User: The target is the dinitrogenase iron-molybdenum cofactor biosynthesis protein from Synergistota.

Target sequence: MKIAIASEGQTLESPVAERFGRCPFFLIVEEEGTLLEAISNDATKASHGAGGMAVQTIAAHGVSALIAPRLGPNATMALKASGIRAFESSGQSCKEALEDFKKGSLKEIPLN

Starting nanobody, numbered sequentially like the target: EVQLVESGGGLVQAGGSLRLSCVASGIILSLSLQAWYRQPPGNERDWVATIVESVTKEADSVKGRFTVSRDNAKNTLYLQMNSLEPEDTATYYCWDLQADIWGQGTLVTVSS

Modelled complex:
Amino acid sequence: MKIAIASEGQTLESPVAERFGRCPFFLIVEEEGTLLEAISNDATKASHGAGGMAVQTIAAHGVSALIAPRLGPNATMALKASGIRAFESSGQSCKEALEDFKKGSLKEIPLN
Amino acid sequence: EVQLVESGGGLVQAGGSLRLSCVASGIILSLSLQAWYRQPPGNERDWVATIVESVTKEADSVKGRFTVSRDNAKNTLYLQMNSLEPEDTATYYCWDLQADIWGQGTLVTVSS
């Protein structure tokens, strides 16, 4: 199971991003904790629709879950359409967020 | 004008197969994310499957029975439906993320 984490930086020590759609990086991790890839988020350049474009990016990497801060309606719709479940995290490192996800401690964001 | 047009629906016996098509005009499917949804009679639209680049994902309720694919040369999205059950009866819609448009739908009726 692959997980995407919205990140301010390229490593698991980086903070979870403050915003999803325009975060600088997505970390693609295996459920067990292996960092597979840090990808740049091209949606940072979009004039509009950044949330949907960001979801398209992570969906193309085959992820089943997203760890991110609050989501806007465009991201929510795109995540639902992508079959990606979303879990809320902020104010911690990506490593800490991943550990909380594995424990089931993160609140799932409703996509309805 | 941008359009998605579904076809291939119809009446089929339980255990049978159908292949749905969604032909796009005015957009290039390979540059976006597409999803299949279905709306059972009297119910809300439910996510079925998603394709982006070469990555596909299917809902648990249809996994192993339905396969989404795309022929980029024909600009056409497909849904191969095998081992159909009466609960698969629905109007099936295709959706494109970047254009944020739906097709008109194609009705699939599975008789027992």

All structures and binding outcomes here are computed predictions, and none comes from an experiment.

The first trial is p.Leu33Thr, in the binder's CDR1, where leucine rests against target Gln56. What happens?

Reply: Predicted binding is greatly reduced, and the variant has no reliable pose. Threonine is shorter, polar and branched next to the backbone, so it probably cannot reproduce leucine's nonpolar contact.

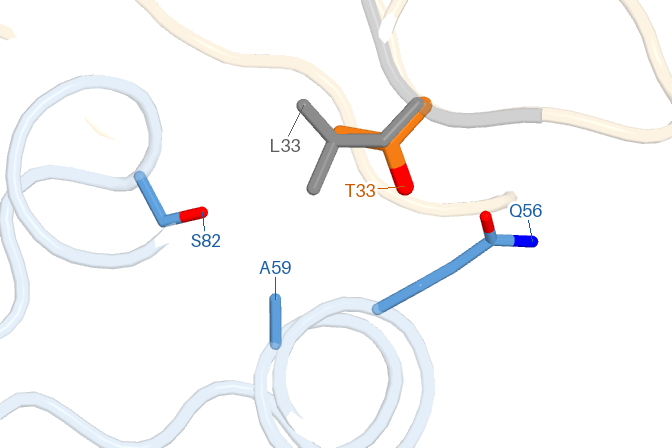
The p.Leu33Thr variant is laid onto the earlier design's pose, with the old side chain gray, the new one orange, and target Gln56, Ala59 and Ser82 blue. Only one of the repeated predictions is pictured each time, with dashes for its possible hydrogen bonds; the description keeps to bonds found in a majority of the models.

User: In CDR2, binder Val52 lies against target Ala59 and Ala60. What does p.Val52Tyr do?

Reply: It is predicted to be highly damaging, with no dependable binding arrangement. These alanines present a fairly flat patch of helix, which may leave too little room for a large ring.

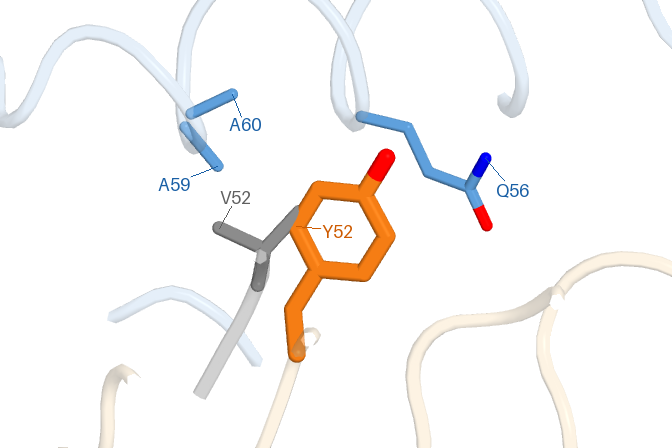
The p.Val52Tyr mutation is shown with target Gln56, Ala59 and Ala60.

User: How about p.Leu97Ile? This CDR3 leucine contacts target Gly52, Gln56 and Ala78.

Reply: Predicted binding is reduced, and the pose becomes uncertain. The two side chains are equally large and similarly hydrophobic, which suggests that shape matters here. The current lead remains the starting design.

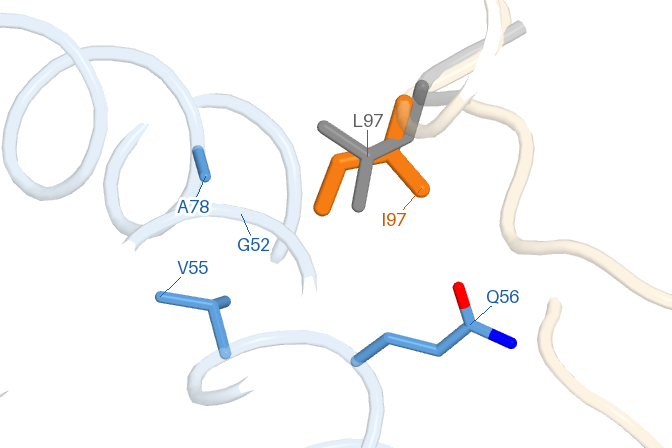
Target Gly52, Val55, Gln56 and Ala78 are drawn around p.Leu97Ile.

User: Binder Glu53, in CDR2, leans on target Ala60. What comes of p.Glu53Ser?

Reply: The mutation is predicted to be tolerated, with no clear gain, so it is not kept. Serine only grazes Ala60, implying that neither glutamate's length nor its charge contributes much.

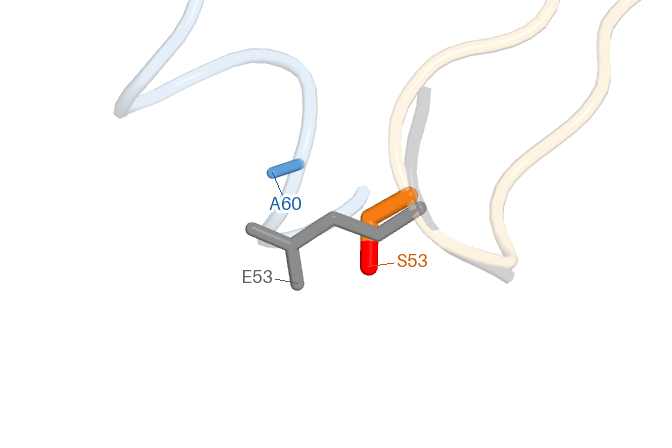
The p.Glu53Ser mutation appears beside target Ala60.

User: What about p.Leu33Val, replacing the binder leucine that meets target Gln56?

Reply: Predicted binding is sharply reduced, without a trustworthy pose. Valine is shaped like threonine but has no hydroxyl, so polarity alone is unlikely to explain the earlier result. Both may lack leucine's reach and shape.

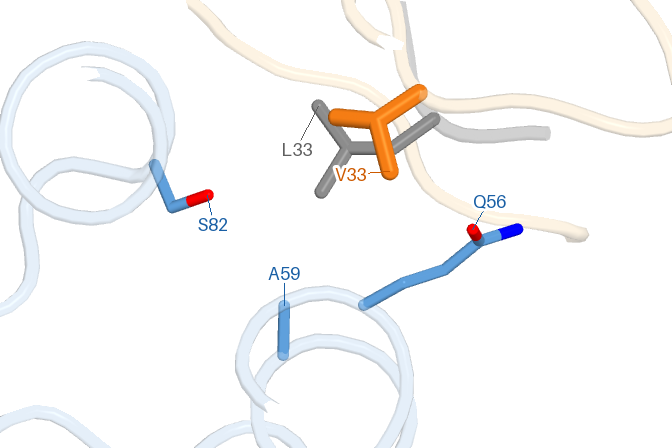
This view shows p.Leu33Val with target Gln56, Ala59 and Ser82.

User: Thr50 in CDR2 hydrogen-bonds to the backbone of target Ala81 and touches Ser82. How does p.Thr50His fare?

Reply: It is predicted to be very damaging, and the binder cannot be placed with confidence. Histidine can form hydrogen bonds too, but its ring is probably too bulky to sit where a small hydroxyl meets the target's backbone.

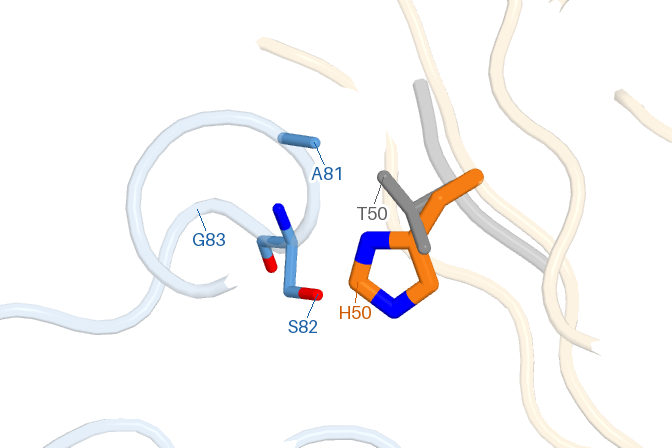
The p.Thr50His mutation is drawn with target Ala81, Ser82 and Gly83.

User: Binder Lys57, also in CDR2, hydrogen-bonds to target Ser64 and the backbone of Gly83. What is the effect of p.Lys57Arg?

Reply: Predicted binding is essentially unchanged, and lysine stays. Arginine gives up the Ser64 bond, bonds to the backbones of Ser82 and Gly83, and lies against Gly83. Either long, positive side chain seems able to reach the backbone oxygens here.

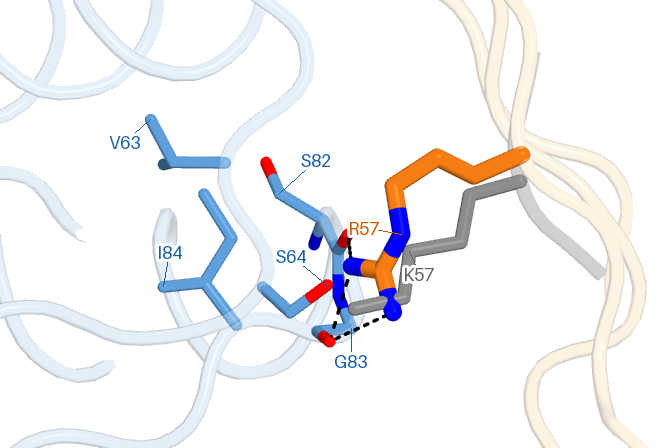
Target Val63, Ser64, Ser82, Gly83 and Ile84 accompany p.Lys57Arg.

User: In CDR3, Trp95 sits against target Met77 and Ala81. What follows from p.Trp95Tyr?

Reply: It is predicted to be advantageous, and this variant becomes the current lead. Tyrosine keeps both contacts. Elsewhere, binder Leu33 gains a contact with target Ala81, while binder Leu97 loses those with Gly52 and Gln56. The smaller ring may let the binder settle differently around Ala81 while still covering the methionine.

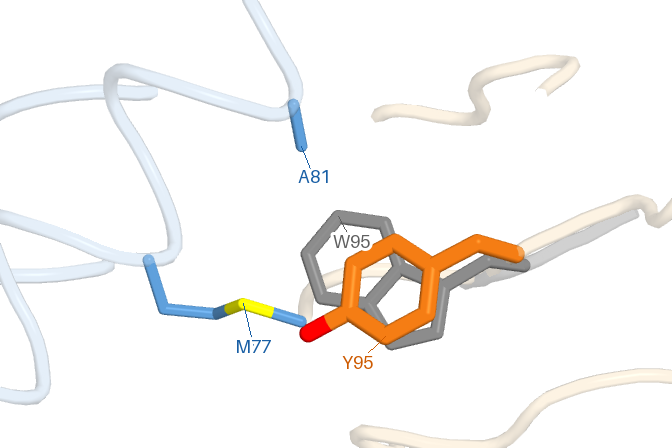
The p.Trp95Tyr mutation is shown against target Met77 and Ala81.

User: With Tyr95 in place, binder Leu97 touches only target Ala78. What does p.Leu97Phe do?

Reply: Predicted binding is markedly reduced, and no convincing pose emerges. Phenylalanine is hydrophobic too, but its broad, rigid ring may not fit the space. As with isoleucine, nonpolar character seems insufficient without leucine's shape.

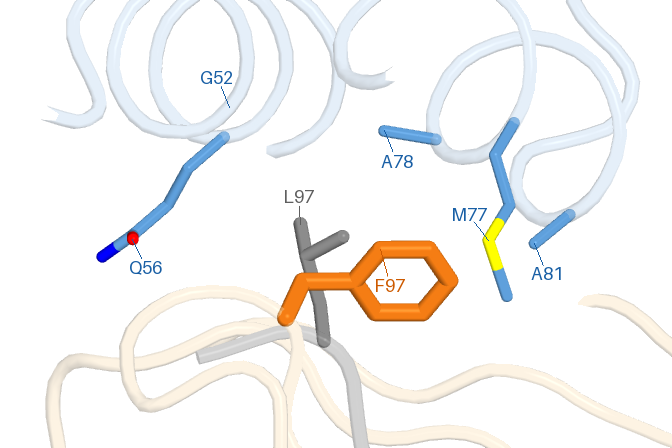
Target Gly52, Gln56, Met77, Ala78 and Ala81 are drawn around p.Leu97Phe.

User: In the current lead, binder Lys57 hydrogen-bonds to the backbone of target Gly83. How does p.Lys57His compare?

Reply: This one is predicted to be severely damaging, leaving the pose unresolved. Histidine is shorter than lysine or arginine and mostly uncharged at neutral pH, so it may lack the reach or charge they share.

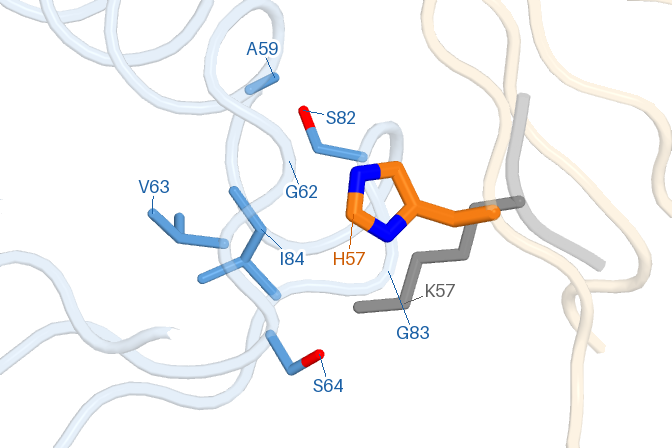
The p.Lys57His mutation appears with nearby target residues including Val63, Ser64, Ser82 and Gly83.

User: Leu31 in CDR1 hydrogen-bonds through its own backbone to target Gln56. What happens with p.Leu31Met?

Reply: Predicted binding is improved, so the current lead now carries Met31 along with Tyr95. The backbone bond to Gln56 persists and methionine adds no contact, so the contacts do not explain the gain.

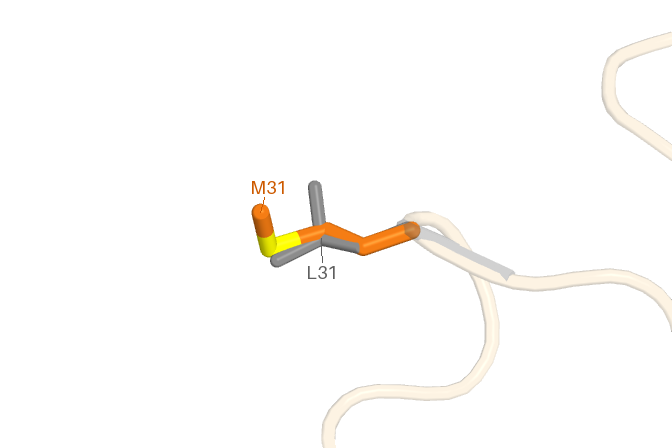
The p.Leu31Met mutation is shown with no target residue close enough to be drawn.

User: Binder Leu33 now contacts target Gln56, Ala81 and Ser82. What about p.Leu33Ile?

Reply: Predicted binding is heavily reduced, with no credible pose. Isoleucine matches leucine's volume, so size is not the whole story. Like threonine and valine, it branches next to the backbone, which may put bulk where it does not fit.

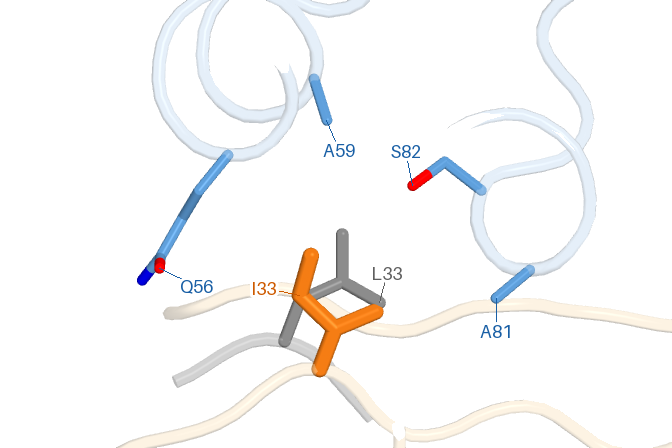
This view shows p.Leu33Ile with target Gln56, Ala59, Ala81 and Ser82.

User: And p.Leu33Phe, at that same binder leucine between target Gln56, Ala81 and Ser82?

Reply: The mutation is predicted to be strongly damaging, and the binder's placement is uncertain. Phenylalanine avoids that early branch, but its ring probably crowds a space that leucine fills well.

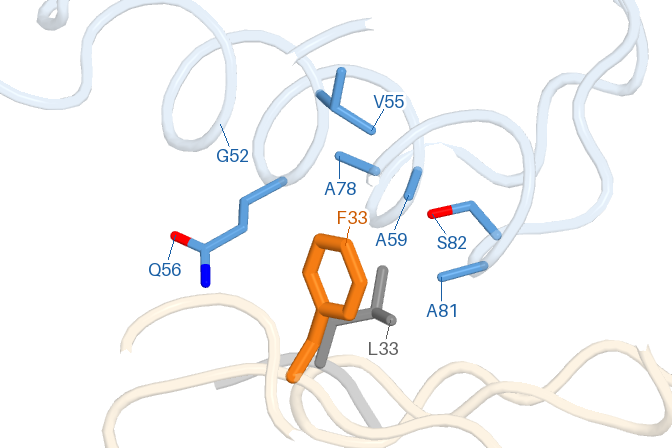
The p.Leu33Phe mutation is drawn among target residues including Gln56, Ala59, Ala81 and Ser82.

User: What does p.Leu33Glu do in place of leucine's contacts with those target residues?

Reply: A large reduction in binding is predicted, again without a reliable pose. Glutamate would probably bury a negative charge with no positive partner. Taken together, the substitutions suggest that this site needs both leucine's shape and its nonpolar character.

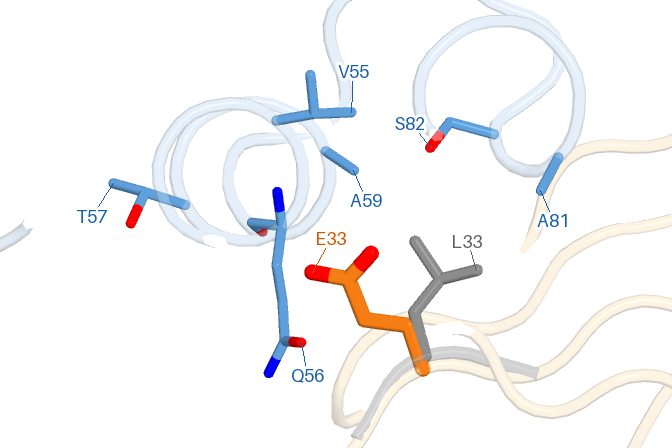
The p.Leu33Glu variant is laid onto the earlier design's pose, near target Gln56, Ala59, Ala81 and Ser82.

User: Binder Tyr95 covers target Met77 and Ala81. How does p.Tyr95Arg turn out?

Reply: It is predicted to be highly damaging, and no arrangement is dependable. Tryptophan and tyrosine both offer an aromatic face to this nonpolar patch, whereas flexible, charged arginine is likely a poor match.

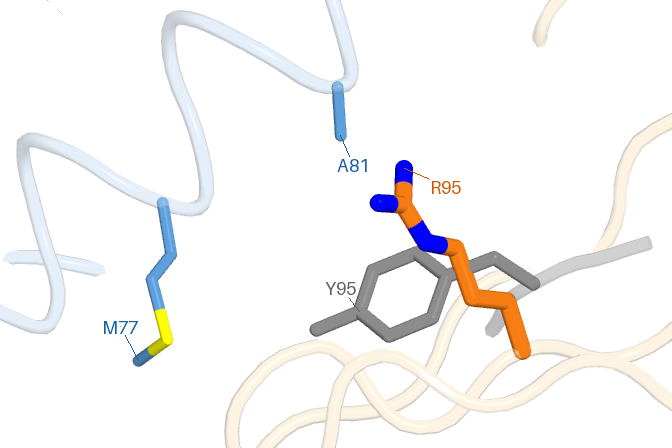
Target Met77 and Ala81 are shown beside p.Tyr95Arg.

User: What about p.Leu97Lys, where the binder's leucine rests on target Ala78?

Reply: Predicted binding is steeply reduced, and the pose is in doubt. Lysine lacks leucine's compact, branched tip and brings a charge to a nonpolar contact, either of which could be responsible.

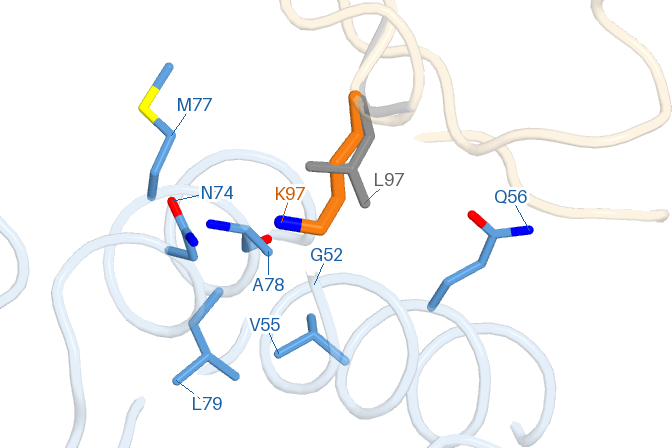
The p.Leu97Lys variant is laid onto the earlier design's pose, near target Gly52, Gln56, Met77 and Ala78.

User: Which design is best overall?

Reply: It is the one carrying p.Leu31Met + p.Trp95Tyr. Its predicted binding is greatly improved over the start, though the modelled interface is only moderately certain.

Final sequence: EVQLVESGGGLVQAGGSLRLSCVASGIILSMSLQAWYRQPPGNERDWVATIVESVTKEADSVKGRFTVSRDNAKNTLYLQMNSLEPEDTATYYCYDLQADIWGQGTLVTVSS

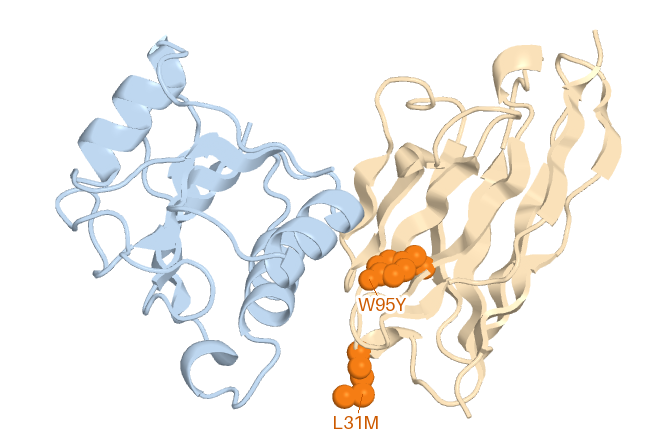
The whole final complex shows the target in pale blue, the binder in pale orange, and the side chains that differ from the start as orange spheres.

User: What does this target want from a binder?

Reply: The predictions favor close nonpolar packing against its helices, supported by hydrogen bonds to its backbone. Target Ala81 is central: binder Leu33, Ala35, Tyr37, Trp47 and Tyr95 surround it, while Tyr37, Trp47 and Thr50 bond to its backbone. Target Met77 meets binder Tyr95 and Trp102, and target Gln56 bonds to binder Gln98 and the backbone of Met31. Binder Ala35, Tyr37, Trp47, Gln98 and Trp102 are untested by mutation, so their importance is inferred from contacts alone.

On the binder, the predictions favor leucine at 33 and 97, and an aromatic ring at 95, with tyrosine ahead of tryptophan. They favor compact side chains at 50 and 52, namely threonine and valine, and a long, positive one at 57, either lysine or arginine. Methionine is preferred to leucine at 31 for reasons that remain unclear, and 53 accepts glutamate or serine.

They argue against rings at 33, 50, 52 and 97, histidine at 57, glutamate at 33, and positive charges at 95 and 97. Side chains that branch next to the backbone are also best avoided at 33 and 97, where even isoleucine is predicted to be a poor substitute for leucine.